# Side-chain replacements in a nanobody against calerythrin

The starting design is a nanobody modelled against calerythrin, a calcium-binding protein from Pseudonocardiaceae.

Target sequence: MDLVAKKLARRFQAWDYDGNGVIEQVDFIRRARRLAVGLGYAIGSPEHQVVHETLVHQWDSLATAADTDDNGKITEPEYVAAFTSLIVDHPEAFEELYAPLIRLTMHLADADGDGRLDRAEWLNWATGYLGQSADEASTSFDLLDHNGDGHVTTEEALNGIREFYLGTDPAADANLLLGSLD

Starting nanobody: QVQLVESGGGLVQAGDSLRVSCAGSGFTFNILFDGWFRQAPGKEREFVASILDDGFTIYADSVRGRFTISRDNAESMMYLQMNSLKPEDTAVYYCAALRVKPPSLKPRDGSFYWGQGTQVTVSS

Folding the sequences together gives this model.
Amino acid sequence: MDLVAKKLARRFQAWDYDGNGVIEQVDFIRRARRLAVGLGYAIGSPEHQVVHETLVHQWDSLATAADTDDNGKITEPEYVAAFTSLIVDHPEAFEELYAPLIRLTMHLADADGDGRLDRAEWLNWATGYLGQSADEASTSFDLLDHNGDGHVTTEEALNGIREFYLGTDPAADANLLLGSLD
Amino acid sequence: QVQLVESGGGLVQAGDSLRVSCAGSGFTFNILFDGWFRQAPGKEREFVASILDDGFTIYADSVRGRFTISRDNAESMMYLQMNSLKPEDTAVYYCAALRVKPPSLKPRDGSFYWGQGTQVTVSS
């Protein structure tokens, strides 16, 4: 549990924009706007609306599992427990709930439509969707670009994200997707 | 040549049901994203529902639980079943399908093919 709990706590910190110890629906809405703008889409565009509904859907699923007093705020312990119950204990739910949304948002980031993201496209997507800093996004690109050809395929990225959330191998490169766990 | 054609709109009473359809040609539904948007007079076009290539569905909050999107790939059809209609659902309904992007497609070029729209009017 230590590794998985550390990874989920790190993911919570990526959502918790102002560092106040809770995440709320507005954090997901704000992230969706940032992602769309970072990809070059206008606020209110159909693309922004799709990304918005995608992230609000993720918030709704999480809040249903985590927000036991229905106050619209989720603490880090609540996040870790809820995500464990929703995804870690039911890994098929990752494929049903998260994987399609990742594929869709990466397609919107893929400017030339070749099923791969170059470094610039990855930085736009990863800083928006994953909440990475630019340095973290550059590092994660290098970790995911296994063959060094300057591209990360949608499936390579999805596998890395899956391993980050569900993997138990302490040596896996995907553990560093959001920087050091320490 | 991609073409999307909506049909099935009309005038109904609040509380009624209506199904709108989208016929596609020049592509196969089931690529990454097919969906519905709507535009009320004087308002911006807004997302309604989508269905992704693996069948995953997403709905706007305002229609969740009342509308159901579905797709028939063999017939190149997409549907939106609209139940418990409200006057606020009055709009032109547009189907949309995600474009396969050519190199250097810019954001202002848009990501979607669009139909011409079908009017749905819900009276009190």

Numbering runs sequentially along each chain, without an antibody scheme. Every structure and every effect on binding described here comes from computation, not experiment.

The nanobody lies across a mostly helical surface. Its framework and CDR3 cover the target's Pro46 to Glu53, while CDR1 and CDR2 reach the stretch from Glu96 to His107. Each variant is made from the running best, initially the starting design, and compared with it.

## D54Y/F112E

Problem: The binder's Asp54 rests on target Pro100, and its Phe112 on Pro46 and Glu47. What do tyrosine and glutamate do here?

Solution: Predicted affinity falls sharply, and no reliable pose emerges. Glu112 may be repelled by target Glu47, but the two replacements cannot be separated.

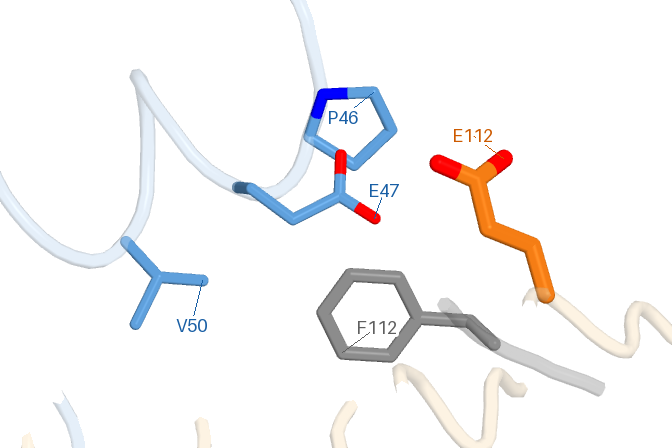
F112E near target Pro46, Glu47 and Val50, with the old side chain gray, the new one orange and target residues blue. Dashes in these pictures mark polar contacts in a single prediction; the discussion ignores those that don't recur across predictions.

## S111E

Problem: In CDR3, Ser111 hydrogen-bonds to target Tyr41 and Glu47, and its backbone also bonds to Glu47. How does glutamate compare?

Solution: It is predicted to be very damaging, leaving the binder's placement uncertain. A longer side chain probably cannot reproduce serine's close hydrogen bonds, and this one also brings negative charge toward Glu47.

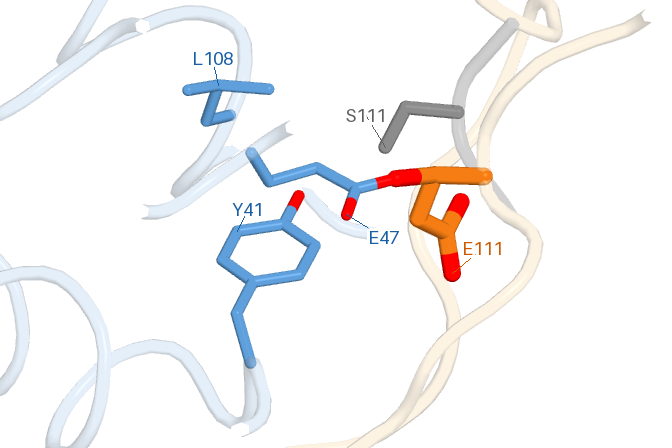
S111E with target Tyr41, Glu47 and Leu108.

## I58S/S111Q

Problem: The binder's Ile58 contacts target Glu53 and Leu101, while Ser111 bonds to Tyr41 and Glu47. What follows from serine at 58 and uncharged glutamine at 111?

Solution: Predicted affinity is much lower, with no dependable pose. Glutamine may also be too long, although lost packing at 58 could equally be responsible.

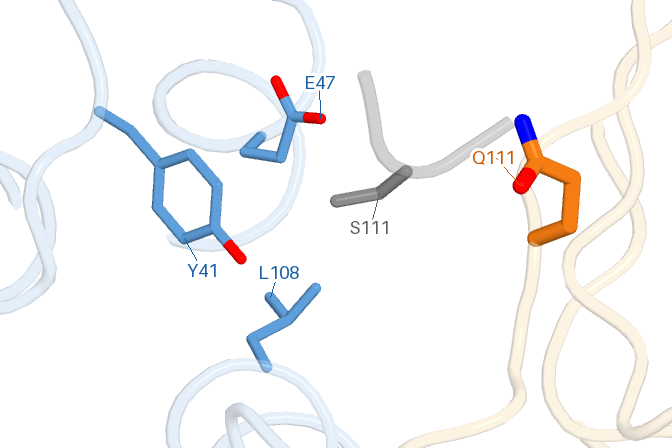
S111Q laid onto the earlier pose, near target Tyr41, Glu47 and Leu108.

## L98I/V100A

Problem: In CDR3, Leu98 lies against target His107, and Val100 has no steady partner. How do isoleucine and alanine fare?

Solution: Predicted affinity rises, and this variant becomes the running best. Ile98 keeps the His107 contact, which Ala100 also grazes. Binder Phe37 and Phe112 gain target Val50, while Phe56 and Ile58 lose Leu101, and Pro107 loses Gly40. The binder may settle better around Val50, but neither replacement can take sole credit.

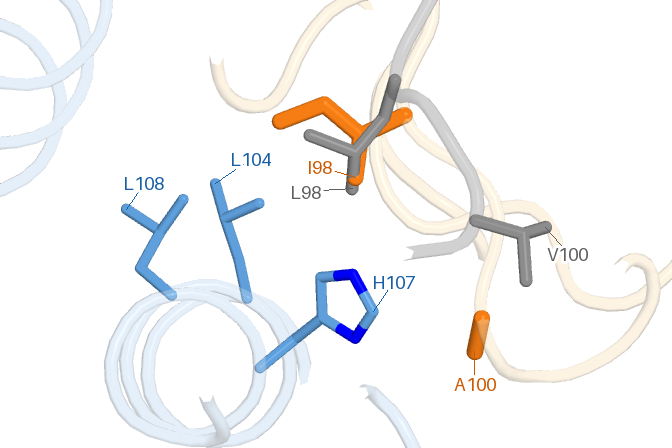
L98I/V100A with target Leu104, His107 and Leu108.

## F112A

Problem: The binder's Phe112 now covers target Pro46, Glu47 and Val50. What happens with alanine?

Solution: The replacement is computed to be highly unfavorable, and no convincing complex forms. A methyl group presumably cannot cover this largely nonpolar patch as the ring does.

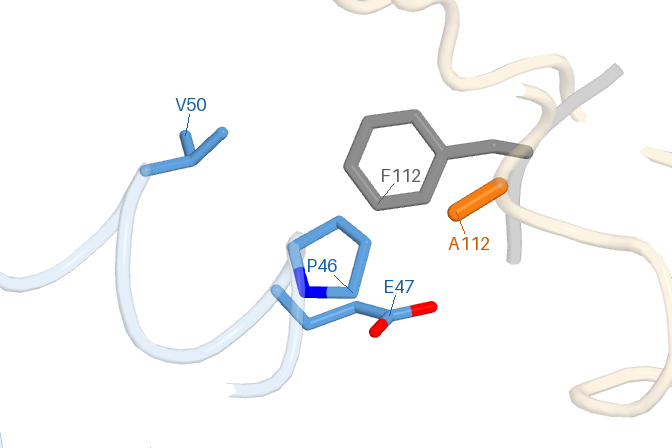
F112A with target Pro46, Glu47 and Val50.

## F33V/F112Y

Problem: Binder Phe33 starts out against target Val50 and Leu104, and Phe112 covers Pro46, Glu47 and Val50. What is the effect of valine and tyrosine?

Solution: Predicted affinity drops steeply, and the pose is unresolved. Valine may leave a gap, or tyrosine's hydroxyl may fit poorly; neither is tested alone.

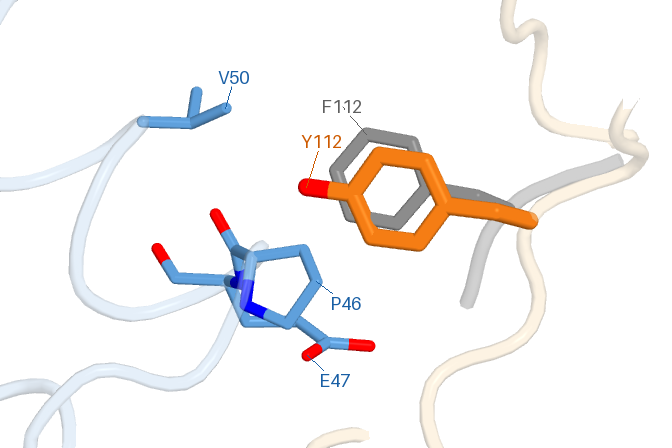
F112Y laid onto the earlier pose, near target Pro46, Glu47 and Val50.

## K101R/F112P

Problem: The binder's Lys101 brushes target Gly113 and Asp114, while Phe112 sits on Pro46, Glu47 and Val50. How do arginine and proline perform?

Solution: The pair is predicted to be very harmful, with no trustworthy placement. Proline removes the ring and constrains the backbone, which could suffice, so arginine's own effect is unknown.

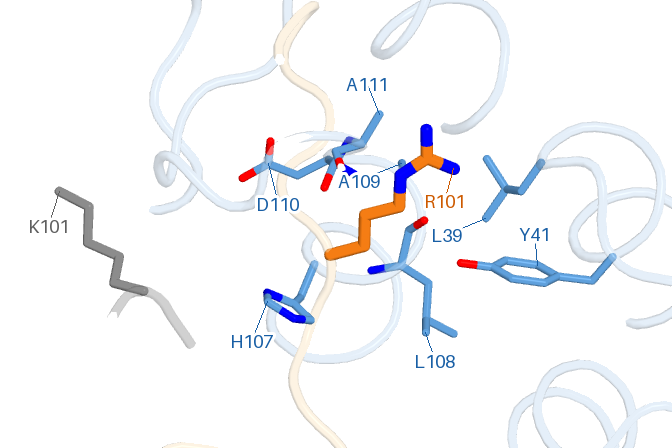
K101R laid onto the earlier pose, near target residues including Tyr41, His107 and Asp110.

## K101N

Problem: Binder Lys101 has only glancing contact with target Gly113 and Asp114. What does asparagine alone do?

Solution: Predicted affinity is far lower, and the model finds no clear pose. Such light contacts do not explain this, though lost attraction to the acidic target loop might contribute.

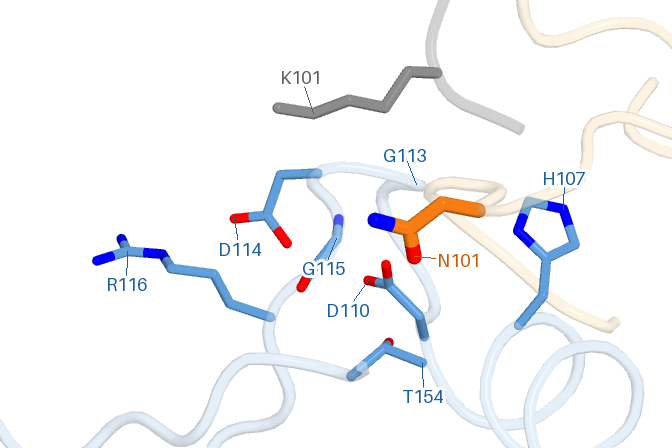
K101N laid onto the earlier pose, near target residues including Asp110, Gly113 and Asp114.

## F56L

Problem: In CDR2, Phe56 leans on target His57 and Leu97. How does leucine compare?

Solution: Predicted affinity rises greatly, making this the running best. Leu56 keeps His57 and trades Leu97 for Leu101, while binder Leu52 regains target Leu104. The smaller, still hydrophobic side chain may let CDR2 nestle closer to the helices.

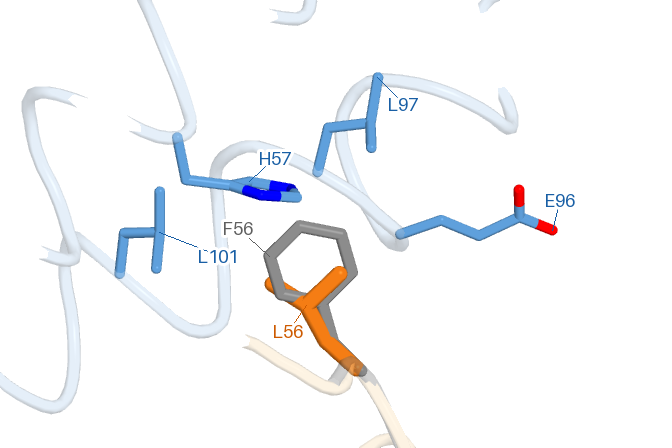
F56L with target His57, Glu96, Leu97 and Leu101.

## L32T/S111E

Problem: The binder's Leu32 contacts target Arg103 and His107, and Ser111 still bonds to Tyr41 and Glu47. What do threonine and glutamate bring?

Solution: Together they are computed to be strongly unfavorable, without a settled pose. S111E already had this effect alone, so little can be inferred about threonine.

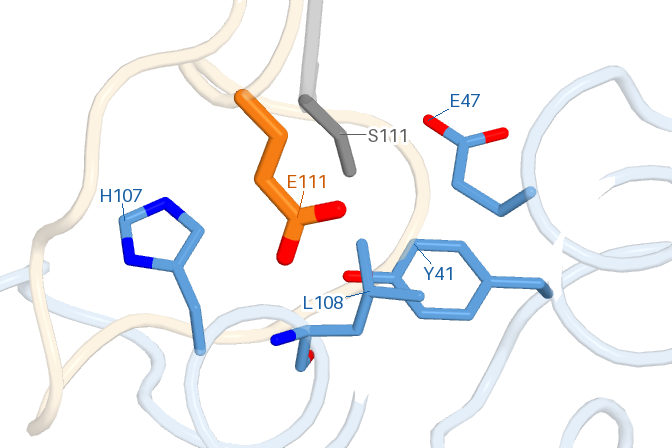
S111E laid onto the earlier pose, near target Tyr41, Glu47, His107 and Leu108.

## D53V/I58Y

Problem: Binder Asp53 forms a salt bridge with target Arg103, and Ile58 meets Glu53 and His57. What happens with valine and tyrosine?

Solution: Predicted affinity falls a long way. Val53 touches target Pro100 but cannot form the salt bridge. Tyr58 contacts Thr54, His57 and Leu101, while binder Leu56 shifts from His57 and Leu101 to Leu97. The lost charge pair, crowding by tyrosine, or both may be responsible.

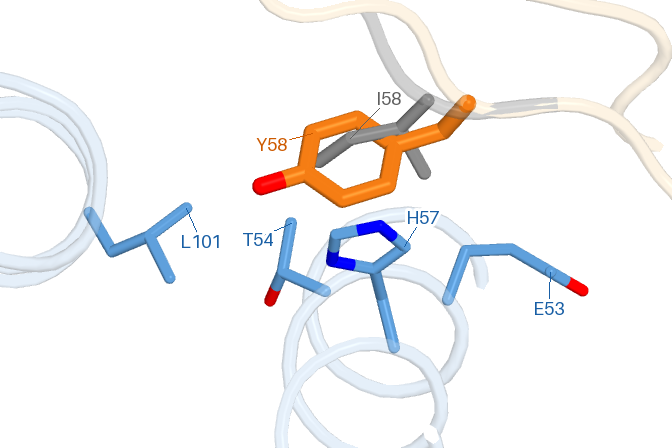
I58Y with target Glu53, Thr54, His57 and Leu101.

## T57N/I98S

Problem: The binder's Thr57 skims target His57, and Ile98 lies against His107. How do asparagine and serine fare?

Solution: The variant is predicted to be severely damaging, and its pose is uncertain. Serine plausibly gives up useful nonpolar packing, but asparagine may contribute too.

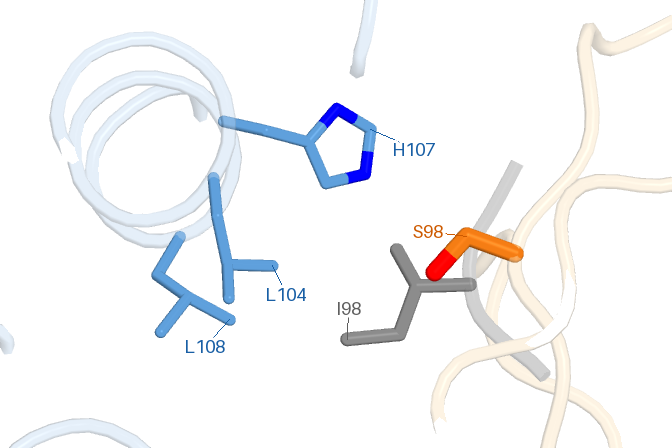
I98S laid onto the earlier pose, near target Leu104, His107 and Leu108.

## R99Y

Problem: In CDR3, Arg99 makes only slight contact with target His107. What does tyrosine do?

Solution: Predicted affinity is much lower, with no credible pose. The contacts offer no explanation; arginine might support the loop's shape or complement the target's net negative charge.

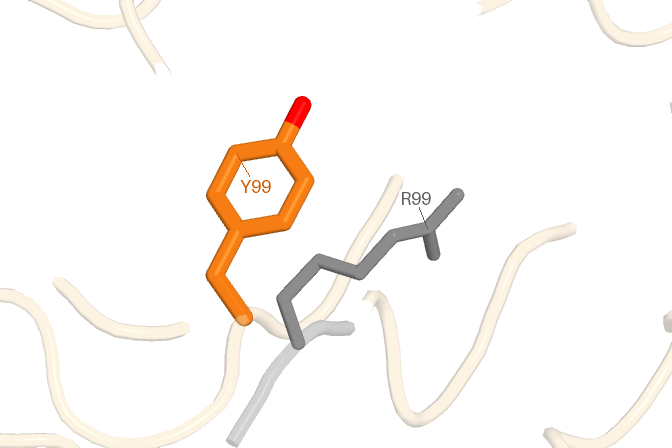
R99Y, with no target residue close enough to be drawn.

## I58V/F112L

Problem: Binder Ile58 touches target Glu53 and His57, and Phe112 covers Pro46, Glu47 and Val50. What follows from valine and leucine, both smaller hydrophobic residues?

Solution: Predicted affinity falls. Val58 keeps both partners, but Leu112 misses Val50. Binder Ser111 loses a hydrogen bond to Glu47, and Leu56 loses His57 and Leu101. Ile98 gains target Leu104 and Arg99 gains a backbone hydrogen bond to His107, apparently too little to compensate. Reduced coverage at 112 is a plausible cause, though not isolated.

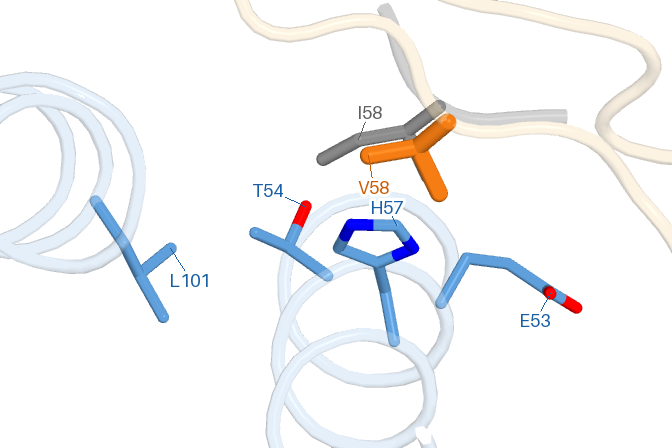
I58V with target Glu53, Thr54, His57 and Leu101.

## L52Q/D54G

Problem: In CDR2, Leu52 contacts target Pro100 and Leu104, and Asp54 rests on Pro100. What do glutamine and glycine do?

Solution: The pair is predicted to be advantageous and becomes the running best. Gln52 hydrogen-bonds to target Thr54, while Gly54 has no steady contact. Binder Leu56 moves from His57 and Leu101 to Pro100, and Ile98 gains Leu104. The new bond and glycine's flexibility may both help, but their shares are unknown.

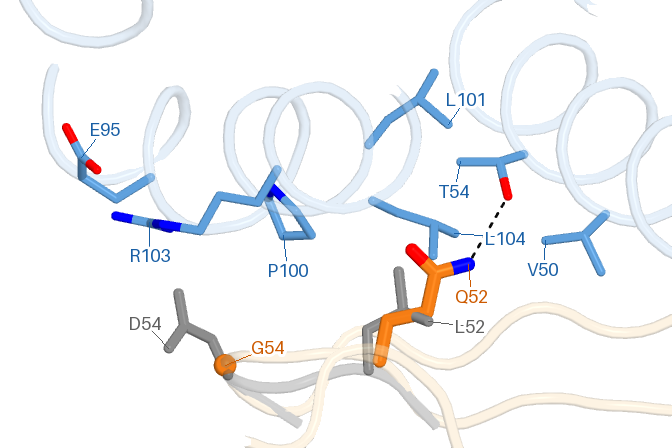
L52Q/D54G with target residues including Thr54, Pro100 and Leu104.

## L56V/I98T

Problem: The binder's Leu56 now sits on target Pro100, and Ile98 on Leu104 and His107. How do valine and threonine compare?

Solution: Predicted affinity drops heavily, and no firm pose remains. Valine shortens one hydrophobic contact and threonine makes the other more polar, so either could be the cause.

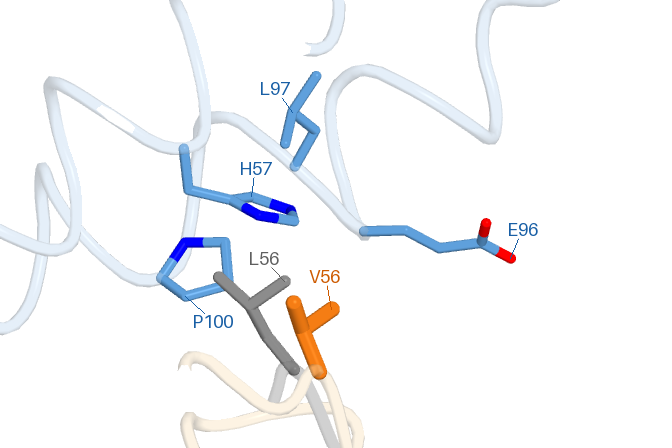
L56V laid onto the earlier pose, near target His57, Glu96, Leu97 and Pro100.

## The final design

The best design overall carries L52Q/D54G/F56L/L98I/V100A. Its predicted affinity is far higher than the starting design's, and its interface is modelled with confidence.

Final nanobody: QVQLVESGGGLVQAGDSLRVSCAGSGFTFNILFDGWFRQAPGKEREFVASIQDGGLTIYADSVRGRFTISRDNAESMMYLQMNSLKPEDTAVYYCAAIRAKPPSLKPRDGSFYWGQGTQVTVSS

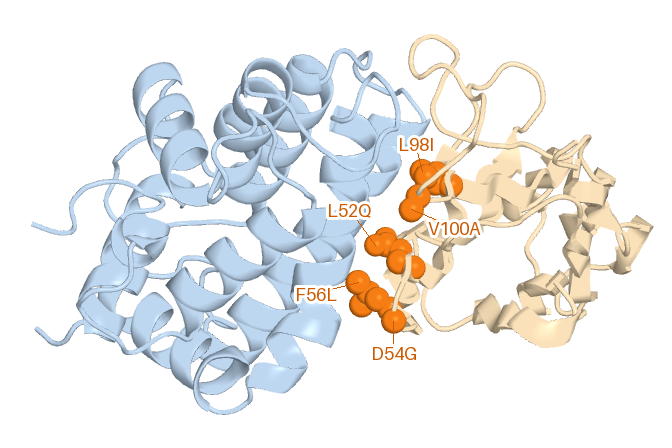
The final complex, with the target pale blue, the binder pale orange and side chains that differ from the start as orange spheres.

## What this target wants from a binder

The predictions favor aromatic coverage of target Pro46 to Val50, supplied by binder Phe33, Phe37, Phe47, Phe112 and Trp114, with backbone hydrogen bonds from Arg45 and Phe47 to target Gln49. Beside this patch, they favor a small hydrogen-bonding serine at 111, facing Tyr41 and Glu47. Of these positions, only 111 and 112 are tested by single replacements.

Elsewhere, the predictions favor medium-sized hydrophobic side chains: binder Leu56 at Pro100, Ile58 at Glu53 to His57, and Leu32 and Ile98 around His107. Binder Asp53 pairs with target Arg103, and Gln52, introduced with Gly54, bonds to Thr54. Apart from Leu56, the evidence for these comes from paired replacements.

The predictions argue against glutamate at 111, alanine at 112 and, less conclusively, polar residues at 98. They also favor keeping binder Arg99 and Lys101, where tyrosine and asparagine respectively are computed to be very harmful despite how little the original residues touch the target.